# An antibody Fv against a Myxococcus AMIN domain

A loop phenylalanine, the first of an adjacent pair, was the most distinctive residue at this site on an AMIN domain-containing protein from Myxococcus: both chains of the starting Fv closed around it. All structures and binding effects here were computed, and the predictions may be mistaken.

Target sequence: MEPSRQGGASSDVTVSSRRKTLTLVGFQPQASASRVFVRTNEPVSYSVSEQGRVVVLELENTRVDSSNNTLPLDTSFFASPVLRVDPSASGRDVRITIQLRQATPFQARQEGNVISLDFQRTGR

Starting Fv: VH: EVQLVESGGGLVQPGGSLRLSCAASGFSLSTYYMHWVRQAPGKGLEWVAYIVPLKGSTDYADSVKGRFTISADTSKNTAYLQMNSLRAEDTAVYYCARGGQLKLFGYKKLMPYWGQGTLVTVSS VL: DIQMTQSPSSLSASVGDRVTITCRASQDIYNRLAWYQQKPGKAPKLLIYSASYSASGVPSRFSGSGSGTDFTLTISSLQPEDFATYYCQQSLSWPVTFGQGTKVEIK

Predicted structure:
């Protein structure tokens, strides 16, 4: 049995104490993976959790701007494990809920202001 | 369930005007590239125009520039095509189609969802 | 504007045949090509995007290939429901442009 995953940790970037803003939620199918990514105005601390076919990315001390960045992305048309990406406010945080067709291995990483989750392709 | 229902087609004389509607349900059209594509009887597909309602961005095929105006009313979840100075060559079935979502990089021009079309006949 | 040229304009084939349709772009469009199927009296249905990726729910007998300017749609074993007109579409730039169509008819 594979070890249980705990919530993820932020990379070794400098994170200020200021309230941050989610500025972009995106999806990009690639040859070997399907990428869900978010951009913020400053680096943020984050955690990732997984239960079944749902992956949740939490952005700490972050708000959603007043634009349409809270509208869900419907990715169900693509031949991809990712069906839907739903950003929402959650107290002082932002919660990005990622619905999958099936439980799928992924890698999370942060490069400056961008956090990405790369879901492995599992078939057609 | 994503649905697109076109209406407003009919018989009109050359030089006349007609307004087509595309009622969307199952999604909010505000962040999508919404397209009109037409097909003359026995002929192929010709893209006519797009709108991104949130941004108000539009563009038109050269064959209709200056005569057709695409618009949207997000409160009614409906896109429109105002057709003026109609010509016999505008005779076609007019489809609306949902293109890519704003923020889905590289997929703006795909059209996975189409209505069933509305016939416009321009004849004296 | 990017012109898309399909060939052949029509073909006749029998159930079980392997069918190949080609599409040529007037300039490099990389992998930014989509294929649509349209049956009489119906709207087009997206089959293939990014040259070679199947849309969700599309039967595996449909496959796309190519890059740059030359692209191919292949139906590996034609079925009765596949008799339709097929269109390619470049998805690189505005204005969006389609090929002229290829009508696949029962022999």
């Amino acid at each position: 049995m594979e070890p249980s995953r705990q919530g993820g940790a932020s990379s070794d970037v400098t994170v200020s104490s200021r309230r941050k803003t989610l500025t972009l939620v995106g999806f990009q199918p690639q040859a070997s993976a399907s990428r869900v990514f978010v951009r913020t105005n400053e680096p943020v601390s984050y955690s990732v959790s997984e239960q079944g076919r749902v992956v949740v990315l939490e952005l700490e001390n972050t708000r959603v701007d007043s634009s349409n960045n809270t509208l869900p992305l419907d990715t169900s048309f693509f031949a991809s494990p990712v069906l839907r990406v739903d950003p929402s406010a959650s107290g002082r945080d932002v919660r990005i809920t990622i619905q999958l067709r099936q439980a799928t291995p992924f890698q999370a990483r942060q490069e400056g202001n961008v956090i990405s989750l790369d879901f492995q392709r599992t078939g057609r | 369930e994503v649905q697109l229902v076109e209406s407003g087609g009919g018989l009109v004389q050359p030089g006349g005007s007609l307004r087509l509607s595309c009622a969307a349900s199952g999604f909010s059209l505000s962040t999508y590239y919404m397209h009109w594509v037409r097909q003359a009887p026995g002929k192929g597909l010709e893209w006519v125009a797009y709108i991104v309602p949130l941004k108000g961005s539009t563009d038109y095929a050269d064959s209709v520039k200056g005569r057709f105006t695409i618009s949207a009313d997000t409160s009614k979840n409906t896109a429109y095509l105002q057709m003026n100075s109609l010509r016999a060559e505008d005779t076609a079935v007019y489809y609306c189609a949902r293109g890519g979502q704003l923020k889905l990089f590289g997929y703006k021009k795909l059209m996975p969802y189409w209505g069933q079309g509305t016939l416009v006949t321009v004849s004296s | 504007d990017i012109q898309m040229t399909q060939s052949p304009s029509s073909l006749s084939a029998s159930v079980g045949d392997r069918v190949t349709i080609t599409c040529r772009a007037s300039q490099d469009i990389y992998n930014r090509l989509a294929w649509y199927q349209q049956k009489p009296g119906k709207a087009p249905k997206l089959l293939i995007y990014s040259a070679s990726y199947s849309a969700s729910g599309v039967p595996s007998r449909f496959s796309g290939s190519g890059s740059g300017t030359d692209f191919t749609l292949t139906i590996s074993s034609l079925q009765p429901e596949d008799f339709a007109t097929y269109y390619c579409q470049q998805s690189l730039s505005w204005p969006v442009t389609f090929g002229q169509g290829t009508k696949v008819e029962i022999k």

Numbering is sequential along each chain; antibody residues are marked heavy or light, and all others are the target's. That phenylalanine, F77, lay against heavy P112 and light L46, Y49, A55 and S56. Heavy R98 formed a salt bridge with D74 in the same loop, while heavy L104 reached F27 on a nearby strand.

## Mutant 1

By the model's reckoning, heavy K103->R / light Y53->N bound about as well as the parent sequence. In CDR-H3, the lysine had grazed the target from T23 to V25, and the arginine, similarly long and positive, settled against L24. The smaller asparagine in CDR-L2 kept only a glancing contact with R121.

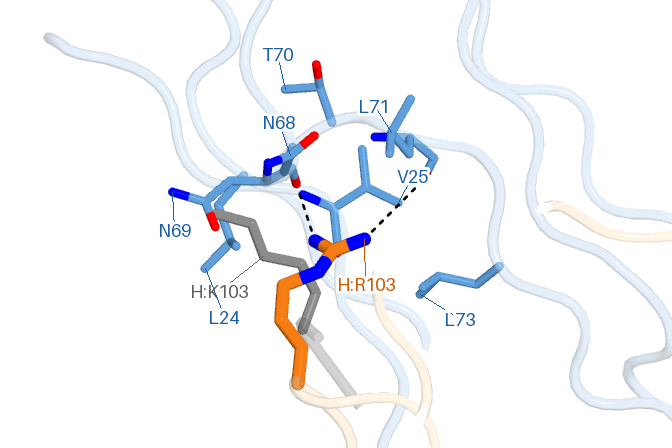
Heavy K103->R near target L24, V25 and N69, with the old side chain gray, the new one orange and target residues blue. Dashes in these pictures mark polar contacts in a single prediction; only those that persist from model to model count as bonds in the text.

## Mutant 2

Heavy P112->I / light A55->Y was probably a weaker binder than the parent sequence. Both original residues had lain against F77, and the mutant could not be placed reliably. Larger side chains may have crowded that ring, though either substitution could have been responsible.

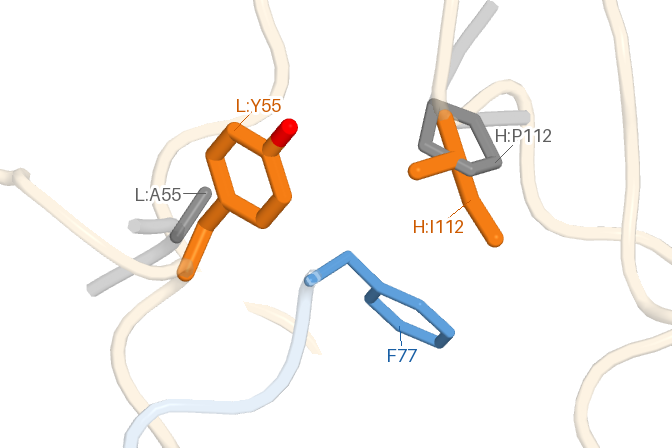
Heavy P112->I / light A55->Y beside target F77.

## Mutant 3

With heavy K103->Y / heavy Y107->F, predicted affinity decreased. No dependable complex emerged. Heavy Y107 had rested on P29 and F78, which phenylalanine could in principle also do, so I suspected the rigid ring replacing the lightly engaged lysine, without being able to separate the two.

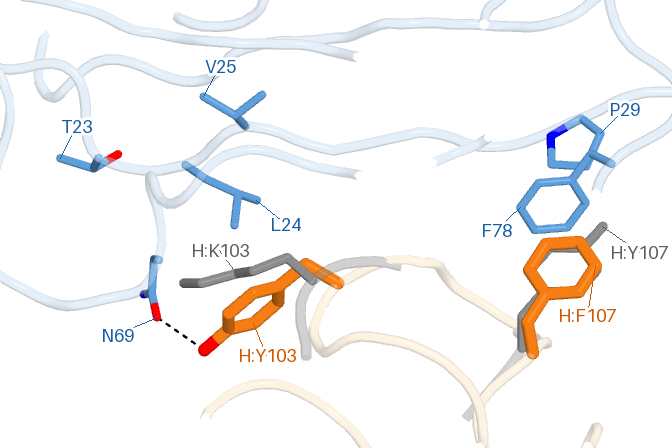
Heavy K103->Y / heavy Y107->F with target L24, V25, P29 and F78.

## Mutant 4

For light Y49->Q / light S56->P, the computed call was worse. The framework tyrosine had covered F77 and F78, and the CDR-L2 serine had made a main-chain hydrogen bond with F77. The mutant's pose was uncertain, but glutamine lacks the ring and proline the backbone NH, so either might have undermined this patch.

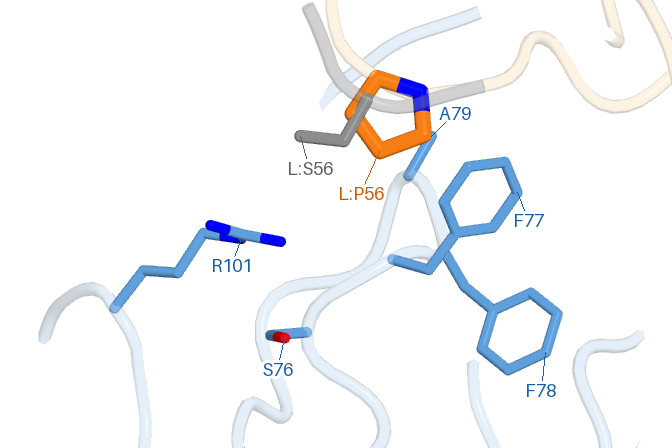
Light S56->P near target S76, F77, F78 and A79.

## Mutant 5

Modeling heavy L104->Y / light S54->L appeared to leave binding unaffected. Heavy L104 had contacted F27; the tyrosine instead lay against T75 and F78 and hydrogen-bonded to the D74 backbone, apparently an even trade. Light 54, in CDR-L2, stayed peripheral, brushing A79 and now also R124.

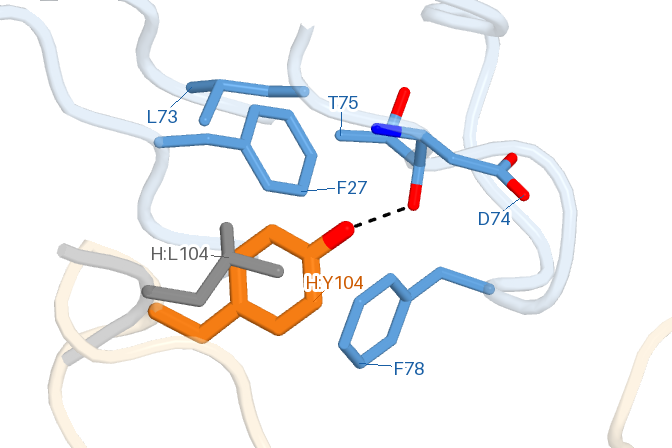
Heavy L104->Y among target F27, D74, T75 and F78.

## Mutant 6

The model rated heavy P53->A / light S93->E level with the parent sequence. Neither position, in CDR-H2 and CDR-L3 respectively, held a persistent target contact before or after, which plausibly explained the indifference.

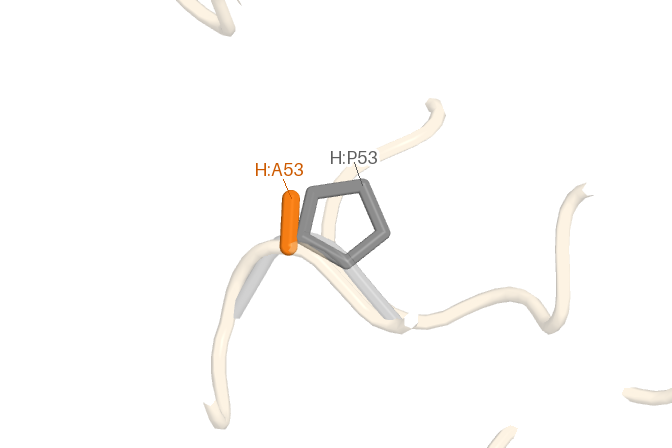
Heavy P53->A, with the old binder laid onto the new pose and no target residue close enough to draw.

## Mutant 7

Heavy S28->T / heavy G106->R / light S54->L was probably as good a binder as the parent sequence. The two heavy positions stayed clear of the target, and the light leucine, like the serine, only skimmed A79.

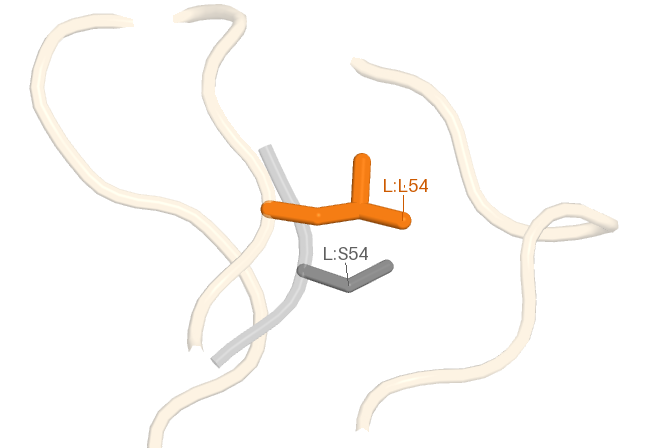
Light S54->L, with no target residue close enough to draw.

## Mutant 8

With heavy L102->E / heavy K103->G, predicted affinity increased, and this became the parent sequence. Where the lysine had made only marginal contacts, the glycine formed a main-chain hydrogen bond with F27, as did heavy F105. Heavy 102 made no lasting contact in either form. Glycine may have let CDR-H3 approach the strand more closely, although the glutamate's share was not isolated.

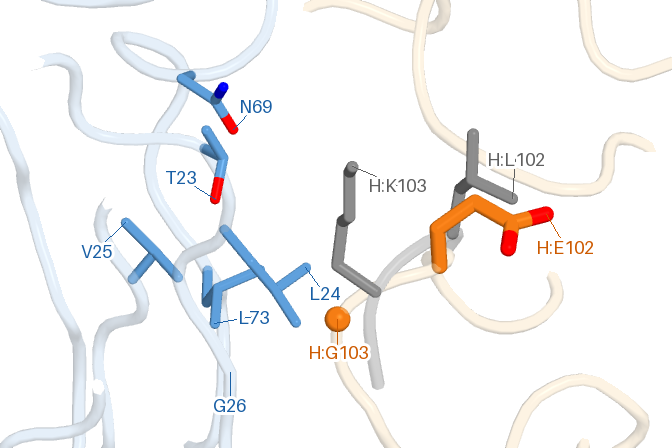
Heavy L102->E / heavy K103->G near target L24, V25, G26 and N69.

## Mutant 9

For heavy L54->R / heavy Q101->D / light S54->L, the computed call was much worse, and no credible pose remained. Heavy L54, in CDR-H2, had touched N68, and light S54 had been marginal. Heavy Q101 had lain on L73 and hydrogen-bonded to the P72 and D74 backbone. Aspartate is shorter, cannot donate those bonds and would bring negative charge near D74, making it a likely culprit.

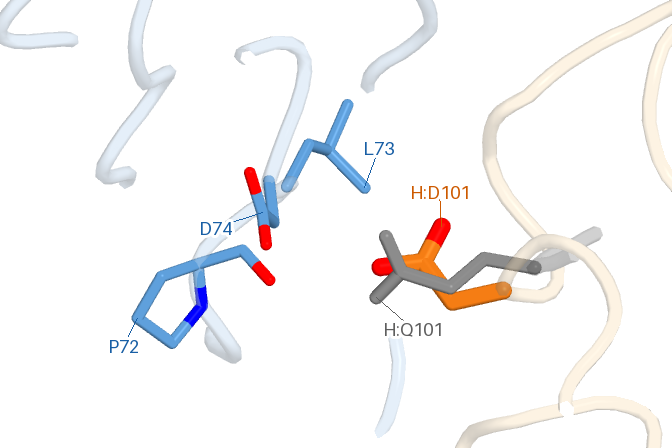
Heavy Q101->D beside target P72, L73 and D74.

## Mutant 10

In the model, light Y49->F / light S54->L appeared to impair binding. Phenylalanine kept the F78 contact but lost the tyrosine's hydrogen bond to the A79 backbone, while light 54 still just grazed A79. The bond between heavy F105 and F27 also went, as did heavy L110's contact with F77. Since the leucine had seemed harmless in mutants 5 and 7, the missing hydroxyl was the likelier cause.

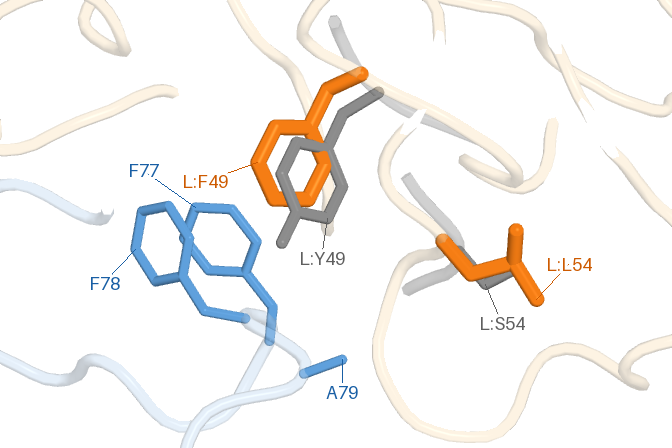
Light Y49->F / light S54->L with target F77, F78 and A79.

## Mutant 11

By the model's reckoning, heavy G106->R / heavy M111->L / light S54->L bound more strongly, and it became the parent sequence. The contacts did not explain why. The arginine gained only a faint touch on Q28, the light leucine one on R124, and heavy 111 stayed off the target. The hydrogen bonds from heavy F105 to F27 and light Y49 to A79 even disappeared, so their loss alone could hardly account for mutant 10.

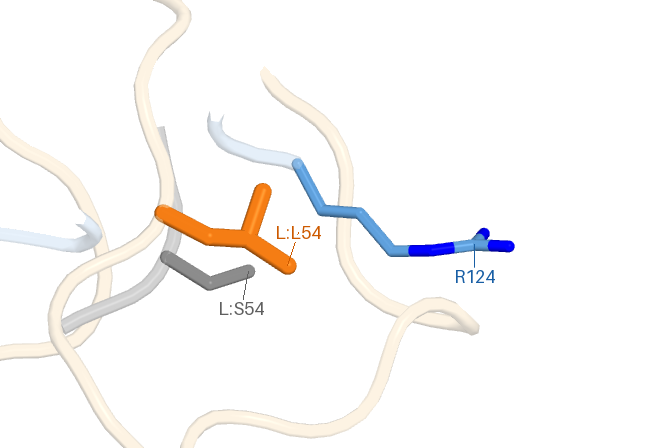
Light S54->L near target R124.

## Mutant 12

Heavy G103->I / heavy R106->F / light Y53->V was probably a far weaker binder than the parent sequence, and it found no convincing placement. The arginine and tyrosine had only brushed Q28 and A31, whereas the glycine had bonded to the F27 backbone. A branched isoleucine might have blocked that close approach.

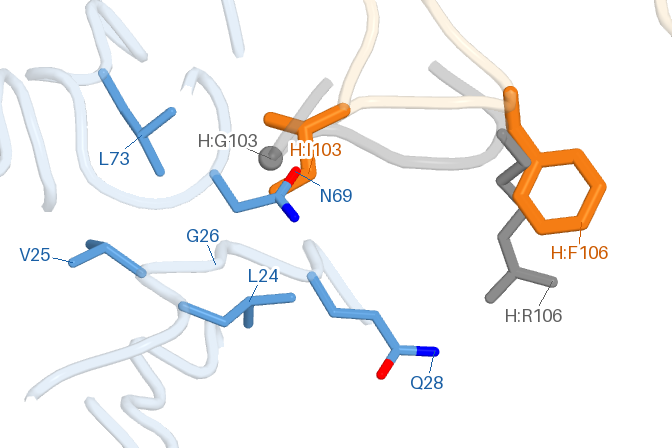
Heavy G103->I / heavy R106->F near target V25, G26, Q28 and N69.

## Mutant 13

With heavy L54->E / heavy G103->D / light Y49->N, predicted affinity fell sharply. The original residues had engaged N68, F27 and F78 respectively, and the mutant's pose was unreliable. Charging two contact positions while removing a ring from a third left no way to apportion blame.

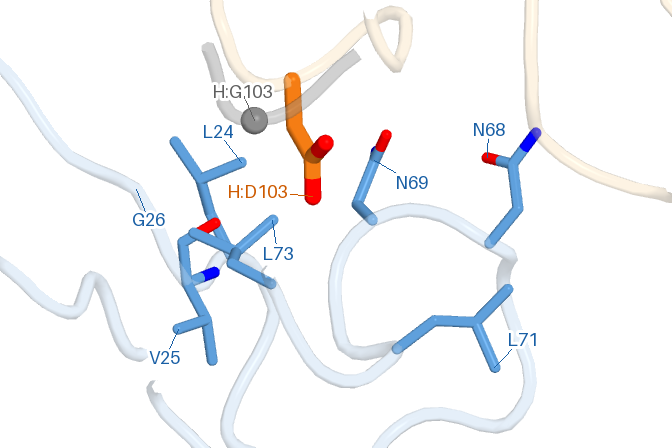
Heavy G103->D near target L24, V25, G26 and N69.

## Mutant 14

For heavy Y32->R / light Y49->K / light S56->L, the computed call was much worse, with no well-defined complex. Heavy Y32, in CDR-H1, had only skirted D74, but light Y49 had covered F78, and light S56 had hydrogen-bonded to both F77 and R101. Lysine seemed a poor partner for a phenylalanine, and leucine has no polar side chain to offer R101.

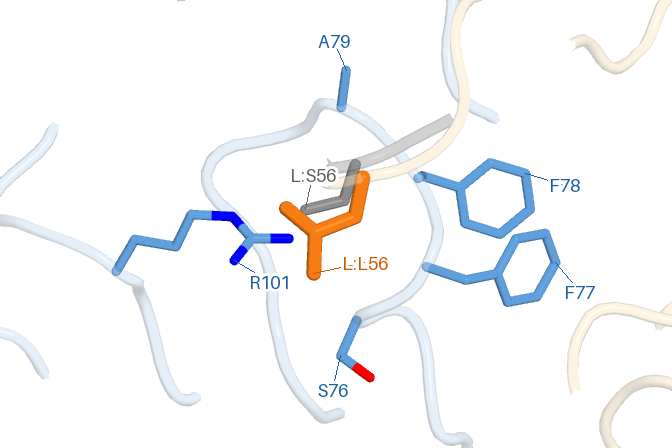
Light S56->L near target F77, F78 and R101, with the mutant laid onto the earlier design's pose.

## Mutant 15

Modeled together, heavy T31->N / heavy L54->R appeared to enhance binding greatly, and the pair was carried forward. The asparagine kept the threonine's contact with L71, and heavy 54 shifted from N68 to L71. Heavy P53 gained a backbone hydrogen bond to N68, heavy E102 also met N68, and heavy Y32 closed onto D74. This suggested a snugger fit along the loop, creditable to neither substitution alone. It also pointed further toward heavy Q101->D as the trouble in mutant 9.

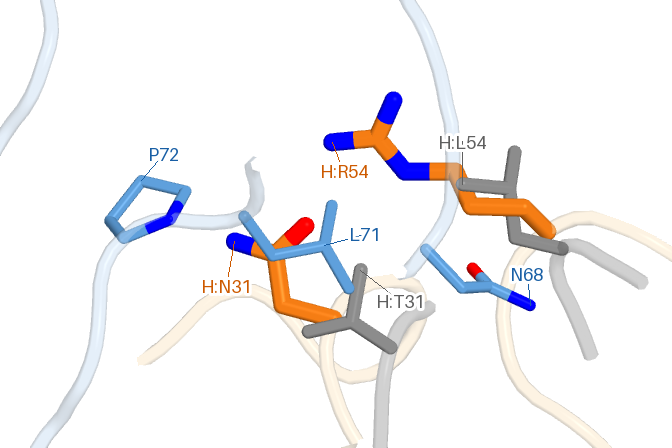
Heavy T31->N / heavy L54->R with target N68, L71 and P72.

## Mutant 16

The model judged heavy L104->Q / heavy P112->T a far weaker binder than the parent sequence and could not position it with confidence. The leucine had nestled among F27, F77 and F78, and the proline against F77. Polar replacements presumably suited this aromatic cluster poorly, whereas the tyrosine tolerated at heavy 104 in mutant 5 had still offered a hydrophobic ring.

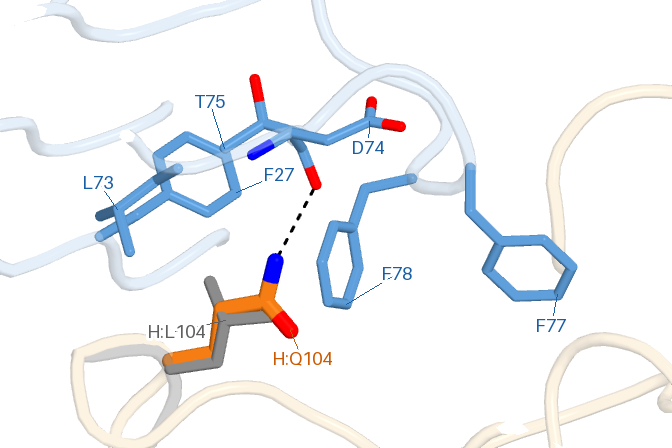
Heavy L104->Q among target F27, F77 and F78.

## What the target wants

The best design was mutant 15, which incorporated the substitutions of mutants 8 and 11. It had a confidently modeled interface and was predicted to bind far better than the starting Fv.

Final Fv: VH: EVQLVESGGGLVQPGGSLRLSCAASGFSLSNYYMHWVRQAPGKGLEWVAYIVPRKGSTDYADSVKGRFTISADTSKNTAYLQMNSLRAEDTAVYYCARGGQEGLFRYKKLLPYWGQGTLVTVSS VL: DIQMTQSPSSLSASVGDRVTITCRASQDIYNRLAWYQQKPGKAPKLLIYSASYLASGVPSRFSGSGSGTDFTLTISSLQPEDFATYYCQQSLSWPVTFGQGTKVEIK

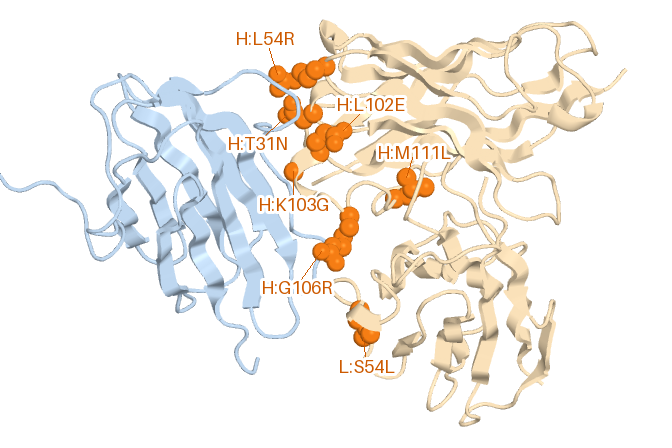
The final complex, with the target pale blue, the Fv pale orange and side chains that differ from the start as orange spheres.

The predictions favored hydrophobic cover for target F27, F77 and F78, supplied by heavy L104, Y107, L110 and P112 and light L46 and Y49, with heavy F105 on L24 and F37. Polar anchors complemented it: heavy R98 paired with D74, heavy Q101 bonded to the P72 and D74 backbone, and light S56 held F77 and R101. The gains came with glycine at heavy 103 beside E102, asparagine and arginine at heavy 31 and 54 against L71, and the unexplained trio in mutant 11.

The predictions disfavored mutants that replaced light Y49, light S56 or heavy P112, or that put aspartate at heavy 101, glutamine at heavy 104, or tyrosine, isoleucine or aspartate at heavy 103. Each of these came with other substitutions, so the evidence was firmer for preserving whole patches than for any single residue.